Client: The target is a DUF3347 domain-containing protein from Flavobacteriales.

Target sequence: MKKYIITAVFSLFSMISISAQSKSNAQVSKLYQNYITIKAALASDDADKASKAATEFIKTASTIDYKVVSEGNLTILKKDATAISEARNINSQRENFFNLSDNMIALTKQFKLSDKPVFVQYCPMADGSWLSSEKQIVNPYYGSKMLSCGSVKSEIK

Starting nanobody: QVQLVESGGGLVQAGGSLRLSCAASGRTSSINNNGWYRQAPGKQRELVAAITEGGIPFYGDFVKGRFTISRGNAKNTVYLQMNSLSVEDTAVYYCAAVEVKRSDGGRYKYLIELYWGQGTQVTVSS

Computed backbone of the complex, before any changes:
């Protein structure tokens, strides 16, 4: 009777352990999806959507285990996203998106953000970079004023 | 404000060359970056070339060393030298200029203004 209880506890503990690792990977991928939602809102000139998306980014970042993504990296990302969340002005949000994008790009050098390809894109007119899930250029810094400004600089597989 | 006027477009045979010019007038001293874009029928406007405040050029992937962007001495004129033209280069070419402000030692950037020219047609015949 105790032997089967120990075996059941071992199985539950193993399943919980596997789920915790998958949740940490899923939360990193969710963080990247929150970033993409901020980008899309800025590309559509929508400050309210950008603020809401930044709030979700902060919420996701706050749930990530520091053993997966360092506390320093998470603190920097949350700082920039908080500035976007609190700003109700599209220009102020884009100012902070420069830094958020640079820090997200730096994160790709240490962590896999998506199982699908991720593209580093660059607009020389803005002198600014961002991440995208698609090759098509949809510029977050200019939005409708110059939506197609940019090119793919690299692909992260 | 700033007005941009393109010139130098026209009809050219494949393998030929054209030089586009963009003359800026008005308060041109505030312009940081310049660019050339093109739009073919049914396509989105795409980057051809850009030149930063520091004179660093960037080119769209399709350019493949065939085009060169440059500025005149007074920065009131921007050029696009186009060599080895093909029918795929047929489009309306637009000059663009932007005013970008930087703060906190260049850490933060924001768009002040974006200017477009009226466009000049480039047609490459086979």
């Amino acid at each position: 009777m105790k032997k089967y209880i120990i075996t059941a506890v071992f199985s539950l503990f193993s399943m919980i352990s596997i789920s915790a690792q998958s949740k940490s990977n899923a939360q990193v991928s969710k963080l990247y999806q929150n970033y993409i939602t901020i980008k899309a809102a800025l590309a559509s000139d929508d400050a309210d959507k950008a603020s809401k998306a930044a709030t979700e980014f902060i919420k996701t970042a706050s749930t990530i285990d520091y053993k997966v993504v360092s506390e320093g990296n998470l603190t920097i990302l949350k700082k920039d996203a908080t500035a976007i969340s609190e700003a109700r002005n599209i220009n102020s949000q884009r100012e902070n998106f420069f830094n958020l994008s640079d820090n997200m790009i730096a994160l790709t050098k240490q962590f896999k953000l998506s199982d699908k390809p991720v593209f580093v894109q660059y607009c020389p007119m803005a002198d600014g970079s961002w991440l995208s899930s698609e090759k098509q250029i949809v510029n977050p810094y200019y939005g409708s004023k110059m939506l197609s400004c940019g090119s793919v600089k690299s692909e992260i597989k | 404000q700033v007005q941009l006027v393109e010139s130098g477009g026209g009809l050219v045979q494949a393998g030929g060359s054209l030089r586009l010019s963009c003359a800026a007038s008005g308060r041109t001293s505030s312009i940081n970056n310049n660019g050339w874009y093109r739009q073919a029928p049914g396509k989105q406007r795409e980057l051809v070339a850009a030149i930063t405040e520091g004179g660093i050029p960037f080119y769209g992937d399709f350019v493949k060393g065939r085009f060169t962007i440059s500025r005149g001495n007074a920065k009131n004129t921007v050029y696009l030298q186009m060599n080895s033209l093909s029918v795929e280069d047929t489009a309306v070419y637009y000059c663009a200029a932007v005013e970008v402000k930087r703060s906190d030692g260049g850490r933060y950037k924001y768009l002040i203004e974006l200017y477009w020219g009226q466009g000049t047609q480039v047609t490459v015949s086979s």

Consultant: The structures and binding effects here are all model predictions, so experiments might show something different.

Client: If the nanobody acquires aspartate in place of Leu114, in CDR3, which direction does binding move?

Consultant: Downward, the prediction says. Leu114 rests against the target's Lys145 and Met146, and with aspartate the binder has no reliable placement. A short, charged side chain probably suits the methionine and the lysine's hydrocarbon stem poorly. The starting design remains the parent sequence, the best so far and the base for the next edit.

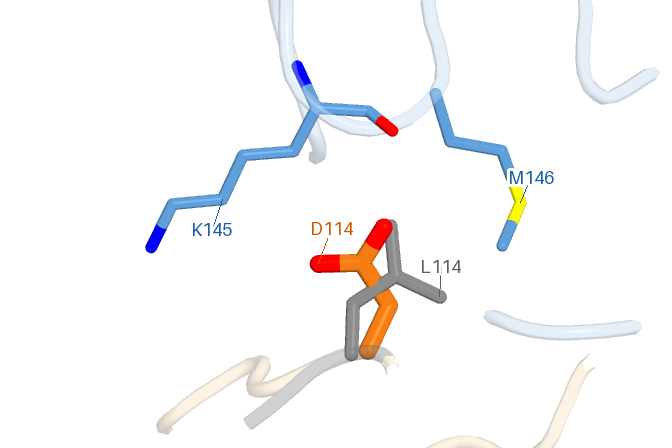
Aspartate (orange) in place of Leu114 (gray), laid onto the earlier pose, with target Lys145 and Met146 in blue. Each close-up shows one of several predicted models, with close polar atoms joined by dashes; some don't hold up in repeat predictions, and the text doesn't count them.

Client: Should glycine in place of Lys109, in CDR3, be considered a gain-of-binding edit?

Consultant: Yes, it gains predicted binding and becomes the parent sequence. The lysine lies against target Phe98 and hydrogen-bonds to the backbone of target Asp127, whereas glycine makes no consistent contact. The contacts don't explain the gain, though glycine may let the loop bend more favorably.

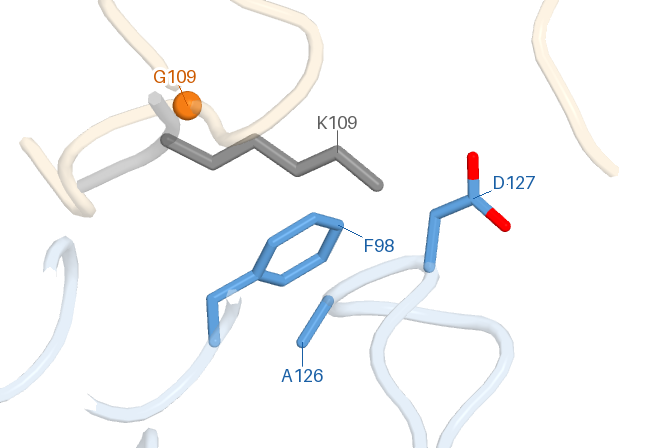
Glycine in place of Lys109, with target Phe98, Ala126 and Asp127.

Client: Up, down or flat: binding with arginine in place of the neighboring Tyr110?

Consultant: Up, by a large predicted margin, and this edit is carried forward. Tyrosine touches target Asn91 and Glu95, hydrogen-bonding to the latter. Arginine keeps only the Asn91 contact, with no salt bridge to Glu95. Elsewhere, binder Val98 now meets target Met146, binder Tyr108 meets target Ala126, and binder Gly109 forms a backbone-to-backbone hydrogen bond with that alanine. The benefit may therefore come from how the whole loop settles.

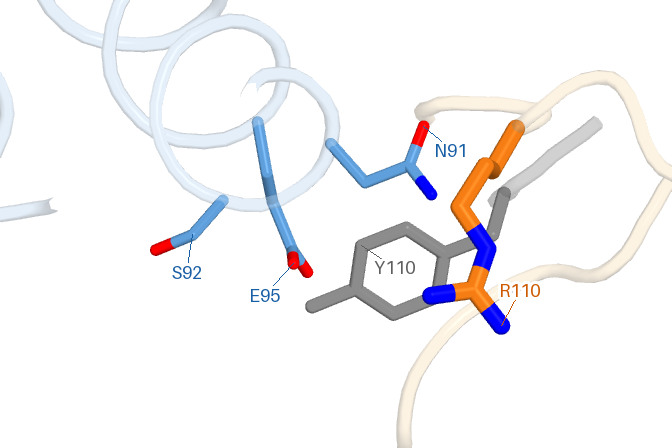
Arginine in place of Tyr110, with target Asn91, Ser92 and Glu95.

Client: Suppose the parent sequence takes serine in place of Arg107, also in CDR3. Which way does binding go?

Consultant: Sharply downward in the model, so arginine stays. It lies against target Phe98, forms salt bridges with target Asp102 and Asp127, and hydrogen-bonds to the Asp127 backbone. Serine has neither that reach nor that charge, and its backbone bonds to target Asn99 in a shifted pose. Binder Tyr108 loses target Arg94 and Glu95, and new contacts, including binder Ile112 against target Phe98 and Tyr142, apparently don't compensate.

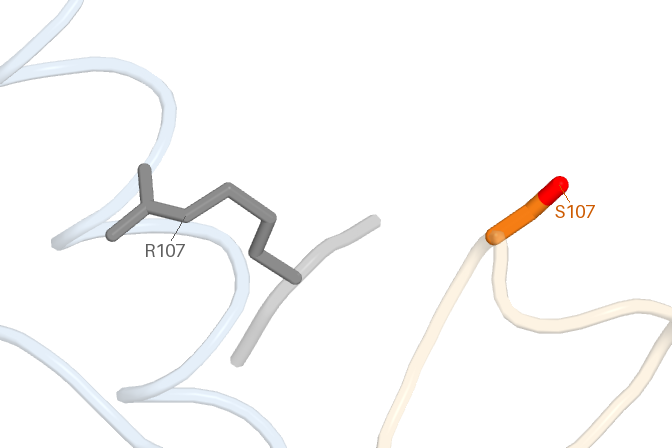
Serine in place of Arg107, with the old binder laid onto the new pose.

Client: Does a candidate gain binding with both leucine in place of Gly35, in CDR1, and tyrosine in place of Phe58, in CDR2?

Consultant: Yes, it is predicted to, and both edits join the parent sequence. Gly35 only grazes target Met125, while leucine nestles against Met125 and Met146, a natural match for those nonpolar side chains. Tyr58 sits on target Tyr122 and Pro124 just as phenylalanine does. Filling space beside the methionines is a plausible explanation, but the edits arrive together, so neither can take the credit alone.

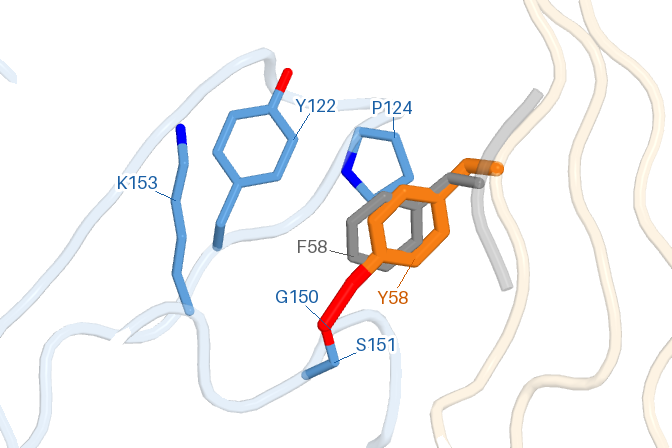
Tyrosine in place of Phe58, with target residues including Tyr122 and Pro124.

Client: With tyrosine in place of Arg102 and leucine in place of Ile112, both in CDR3, is binding up, down or flat?

Consultant: Far down, as computed, and neither edit is kept. Arg102 skims the target from Pro124 to Asp127, and Ile112 has no lasting contact. The candidate docks differently, with Tyr102 hydrogen-bonding to target Asp127 and Leu112 against target Ala126, Tyr141 and Tyr142. New local contacts can thus accompany a poorer overall result. The effects of the two edits can't be separated here.

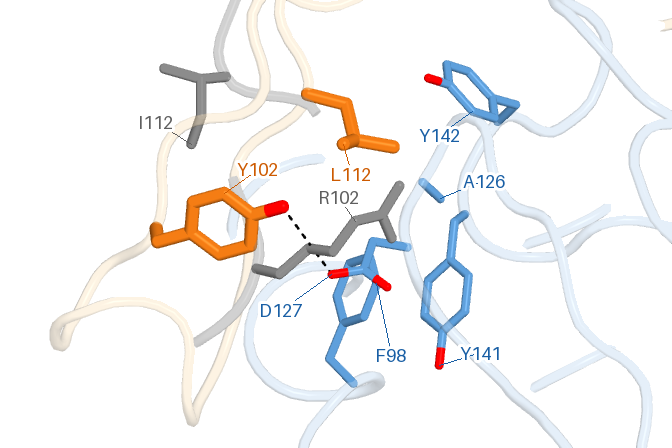
Tyrosine in place of Arg102 and leucine in place of Ile112, with the old binder laid onto the new pose by target Phe98, Ala126, Asp127, Tyr141 and Tyr142.

Client: Where would binding move if CDR3 had isoleucine in place of Val100?

Consultant: Steeply downward, by prediction, so valine stays. It brushes target Met125 and Tyr142, whereas isoleucine presses on target Ala126 and the pose shifts. Binder Ile112 picks up target Tyr142, but the binder's Tyr37, Arg45 and Ser103 lose their respective contacts with target Met146, Ser148 and Glu95. There may be little room here for even one more carbon.

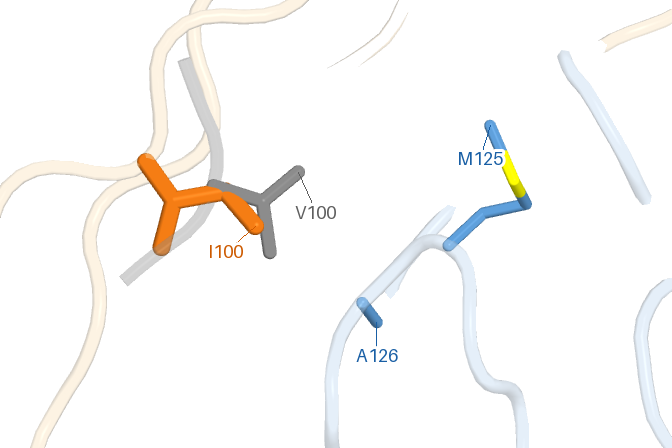
Isoleucine in place of Val100, with the old binder laid onto the new pose by target Met125 and Ala126.

Client: Would you class threonine in place of Leu111, in CDR3, as a gain in binding?

Consultant: No, the model shows a large loss, and the edit is dropped. Leucine fits against target Tyr142 and Lys145, while threonine meets target Glu95 in a different pose. The smaller, more polar residue probably can't cover the aromatic ring and lysine stem as leucine does.

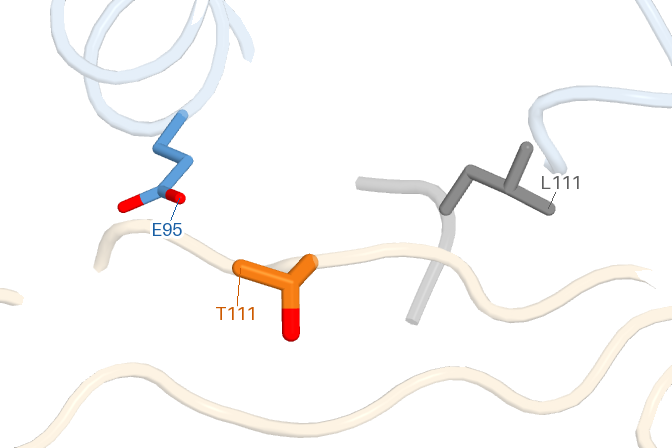
Threonine in place of Leu111, with the old binder laid onto the new pose by target Glu95.

Client: Up, down or flat for arginine in place of Tyr108, in the same loop?

Consultant: Predicted binding is far down, so tyrosine stays. It spreads across target Arg94, Glu95, Phe98, Ala126 and Tyr141. Of these, arginine keeps only Phe98, and adds a salt bridge to target Asp102. Meanwhile binder Arg107 loses its hold on target Asp127, and binder Tyr37 leaves target Met146. The new charge pair seems a poor trade for the ring's broad packing and its neighbor's bonds.

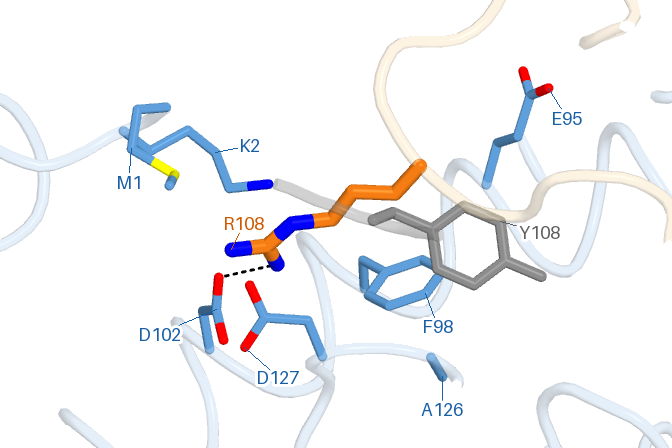
Arginine in place of Tyr108, with target residues including Glu95, Phe98, Asp102, Ala126 and Asp127.

Client: If the parent sequence acquires only glutamine in place of Arg102, which direction does binding take?

Consultant: Strongly downward in the prediction, and the edit isn't kept. Arginine only lightly touches target Pro124 through Asp127, yet with glutamine no dependable pose emerges. Such faint contacts don't explain the loss. Arginine's charge near target Asp127, or its influence on loop shape, may matter.

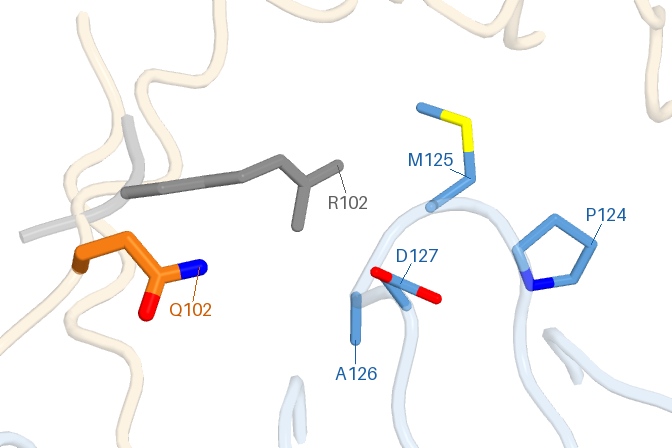
Glutamine in place of Arg102, with target Pro124, Met125, Ala126 and Asp127.

Client: Now that the parent sequence carries Leu35 and Tyr58, is serine in place of Arg107 a gain-of-binding edit?

Consultant: No, modelled binding again falls a long way, and arginine is retained. Serine hydrogen-bonds to target Asn99 in a different pose, giving up arginine's contact with target Phe98 and its salt bridges to Asp102 and Asp127. The CDR1 and CDR2 edits don't appear to make these dispensable.

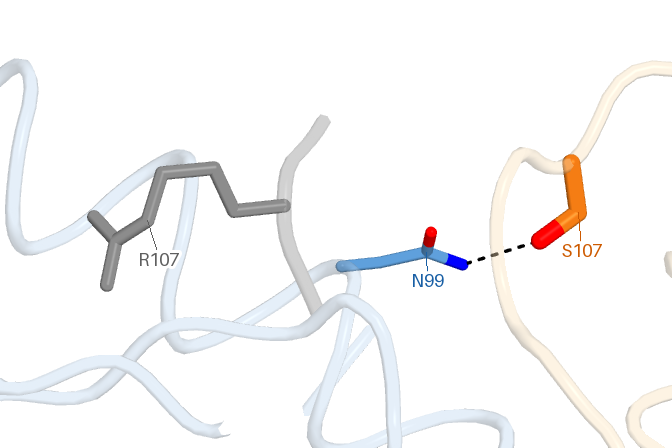
Serine in place of Arg107, with the old binder laid onto the new pose by target Asn99.

Client: And serine in place of the binder's Tyr108: up, down or flat?

Consultant: Down heavily, the model says, leaving the parent sequence unchanged. The binder adopts another pose, where serine hydrogen-bonds to target Asn99 and Asp102. It keeps a hydroxyl but lacks the ring, which suggests that tyrosine's value lies in covering the target patch around Phe98, Ala126 and Tyr141.

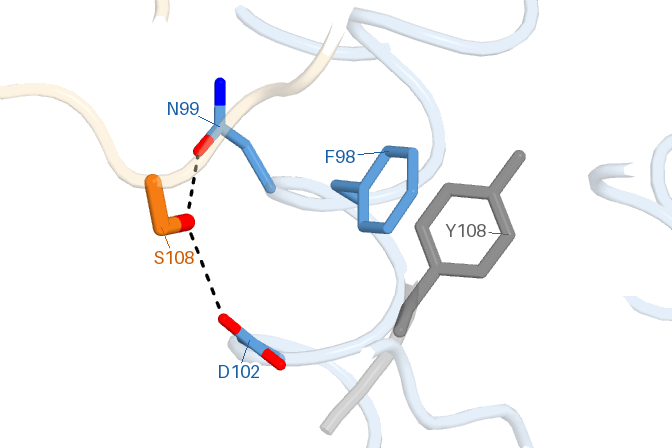
Serine in place of Tyr108, with the old binder laid onto the new pose by target Phe98, Asn99 and Asp102.

Client: Imagine tyrosine in place of the binder's Arg107. Which way would binding move?

Consultant: A long way downward, as modelled, so this candidate is set aside. It finds no convincing placement on the target. A ring could in principle lie against target Phe98, but it can't replace arginine's salt bridges to Asp102 and Asp127. Together with the serine results, this suggests that bulk alone is insufficient and positive charge matters.

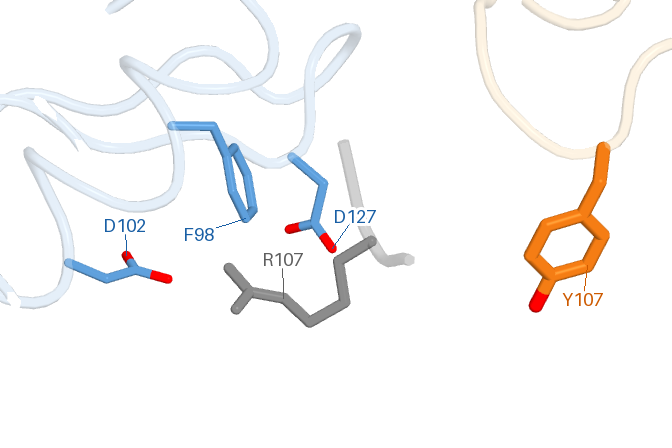
Tyrosine in place of Arg107, laid onto the earlier pose, with target Phe98, Asp102 and Asp127.

Client: Does tryptophan in place of Ala50, in CDR2, count as a gain in binding?

Consultant: No, it loses predicted binding, and alanine stays. Alanine scarcely reaches target Pro124 and Met125, and tryptophan does lie against both. However, binder Tyr58 loses target Tyr122, and the binder's Arg45 and Ser103 lose their hydrogen bonds to target Ser148 and Glu95. The large ring may nudge the surrounding interface out of place.

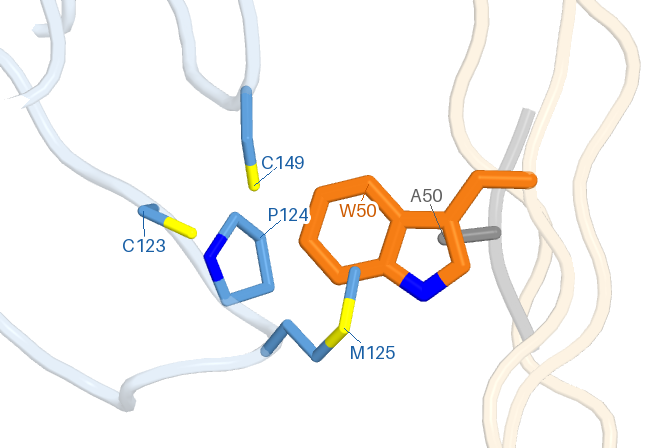
Tryptophan in place of Ala50, with target Cys123, Pro124, Met125 and Cys149.

Client: Is binding up, down or flat with aspartate in place of the binder's Tyr108?

Consultant: Far down, by prediction, and the edit is discarded. Tyrosine's broad contact gives way to a complex with no trustworthy pose. Negative charge near target Glu95 may hurt, but since arginine and serine also fare badly here, losing the ring is the likelier common cause.

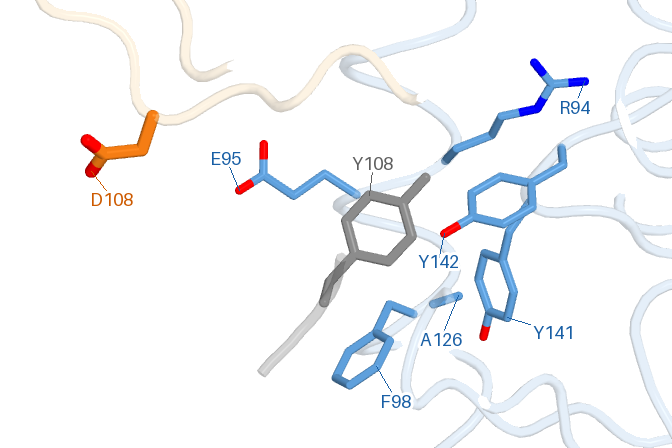
Aspartate in place of Tyr108, laid onto the earlier pose, with target Arg94, Glu95, Phe98, Ala126, Tyr141 and Tyr142.

Client: Which design comes out best overall?

Consultant: The one with leucine in place of Gly35, tyrosine in place of Phe58, glycine in place of Lys109 and arginine in place of Tyr110. Its predicted binding is far better than the starting nanobody's, with moderate confidence in the modelled interface.

Final sequence: QVQLVESGGGLVQAGGSLRLSCAASGRTSSINNNLWYRQAPGKQRELVAAITEGGIPYYGDFVKGRFTISRGNAKNTVYLQMNSLSVEDTAVYYCAAVEVKRSDGGRYGRLIELYWGQGTQVTVSS

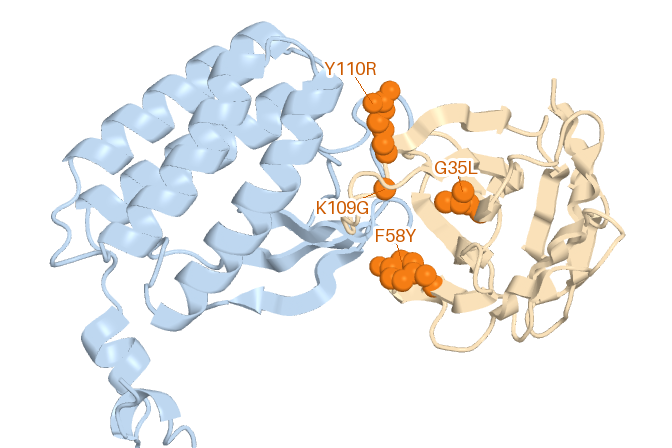
The whole final complex, with the target pale blue, the binder pale orange and side chains that differ from the start as orange spheres.

Client: So what does this target want from a binder?

Consultant: The predictions favor a CDR3 with a long, positive side chain at 107 to reach target Asp102 and Asp127, and tyrosine's ring at 108 to cover the patch around target Phe98. They prefer glycine at 109, whose backbone bonds to target Ala126 and Tyr142, and arginine at 110, beside target Asn91, both perhaps for the loop's fit.

They also favor nonpolar cover for target Met125 and Met146, to which the binder's Leu35, Tyr37 and Leu114 contribute, along with leucine at 111 against target Tyr142 and Lys145. An aromatic ring at binder position 58 covers target Tyr122 and Pro124, and the binder's Gln44, Arg45 backbone and Ser103 hydrogen-bond to target Gln136, Ser148 and Glu95, respectively.

They disfavor short polar residues at binder positions 107, 108, 111 and 114, extra bulk at Ala50 or Val100, and glutamine in place of Arg102. Light contact at a position doesn't mean it is free to change.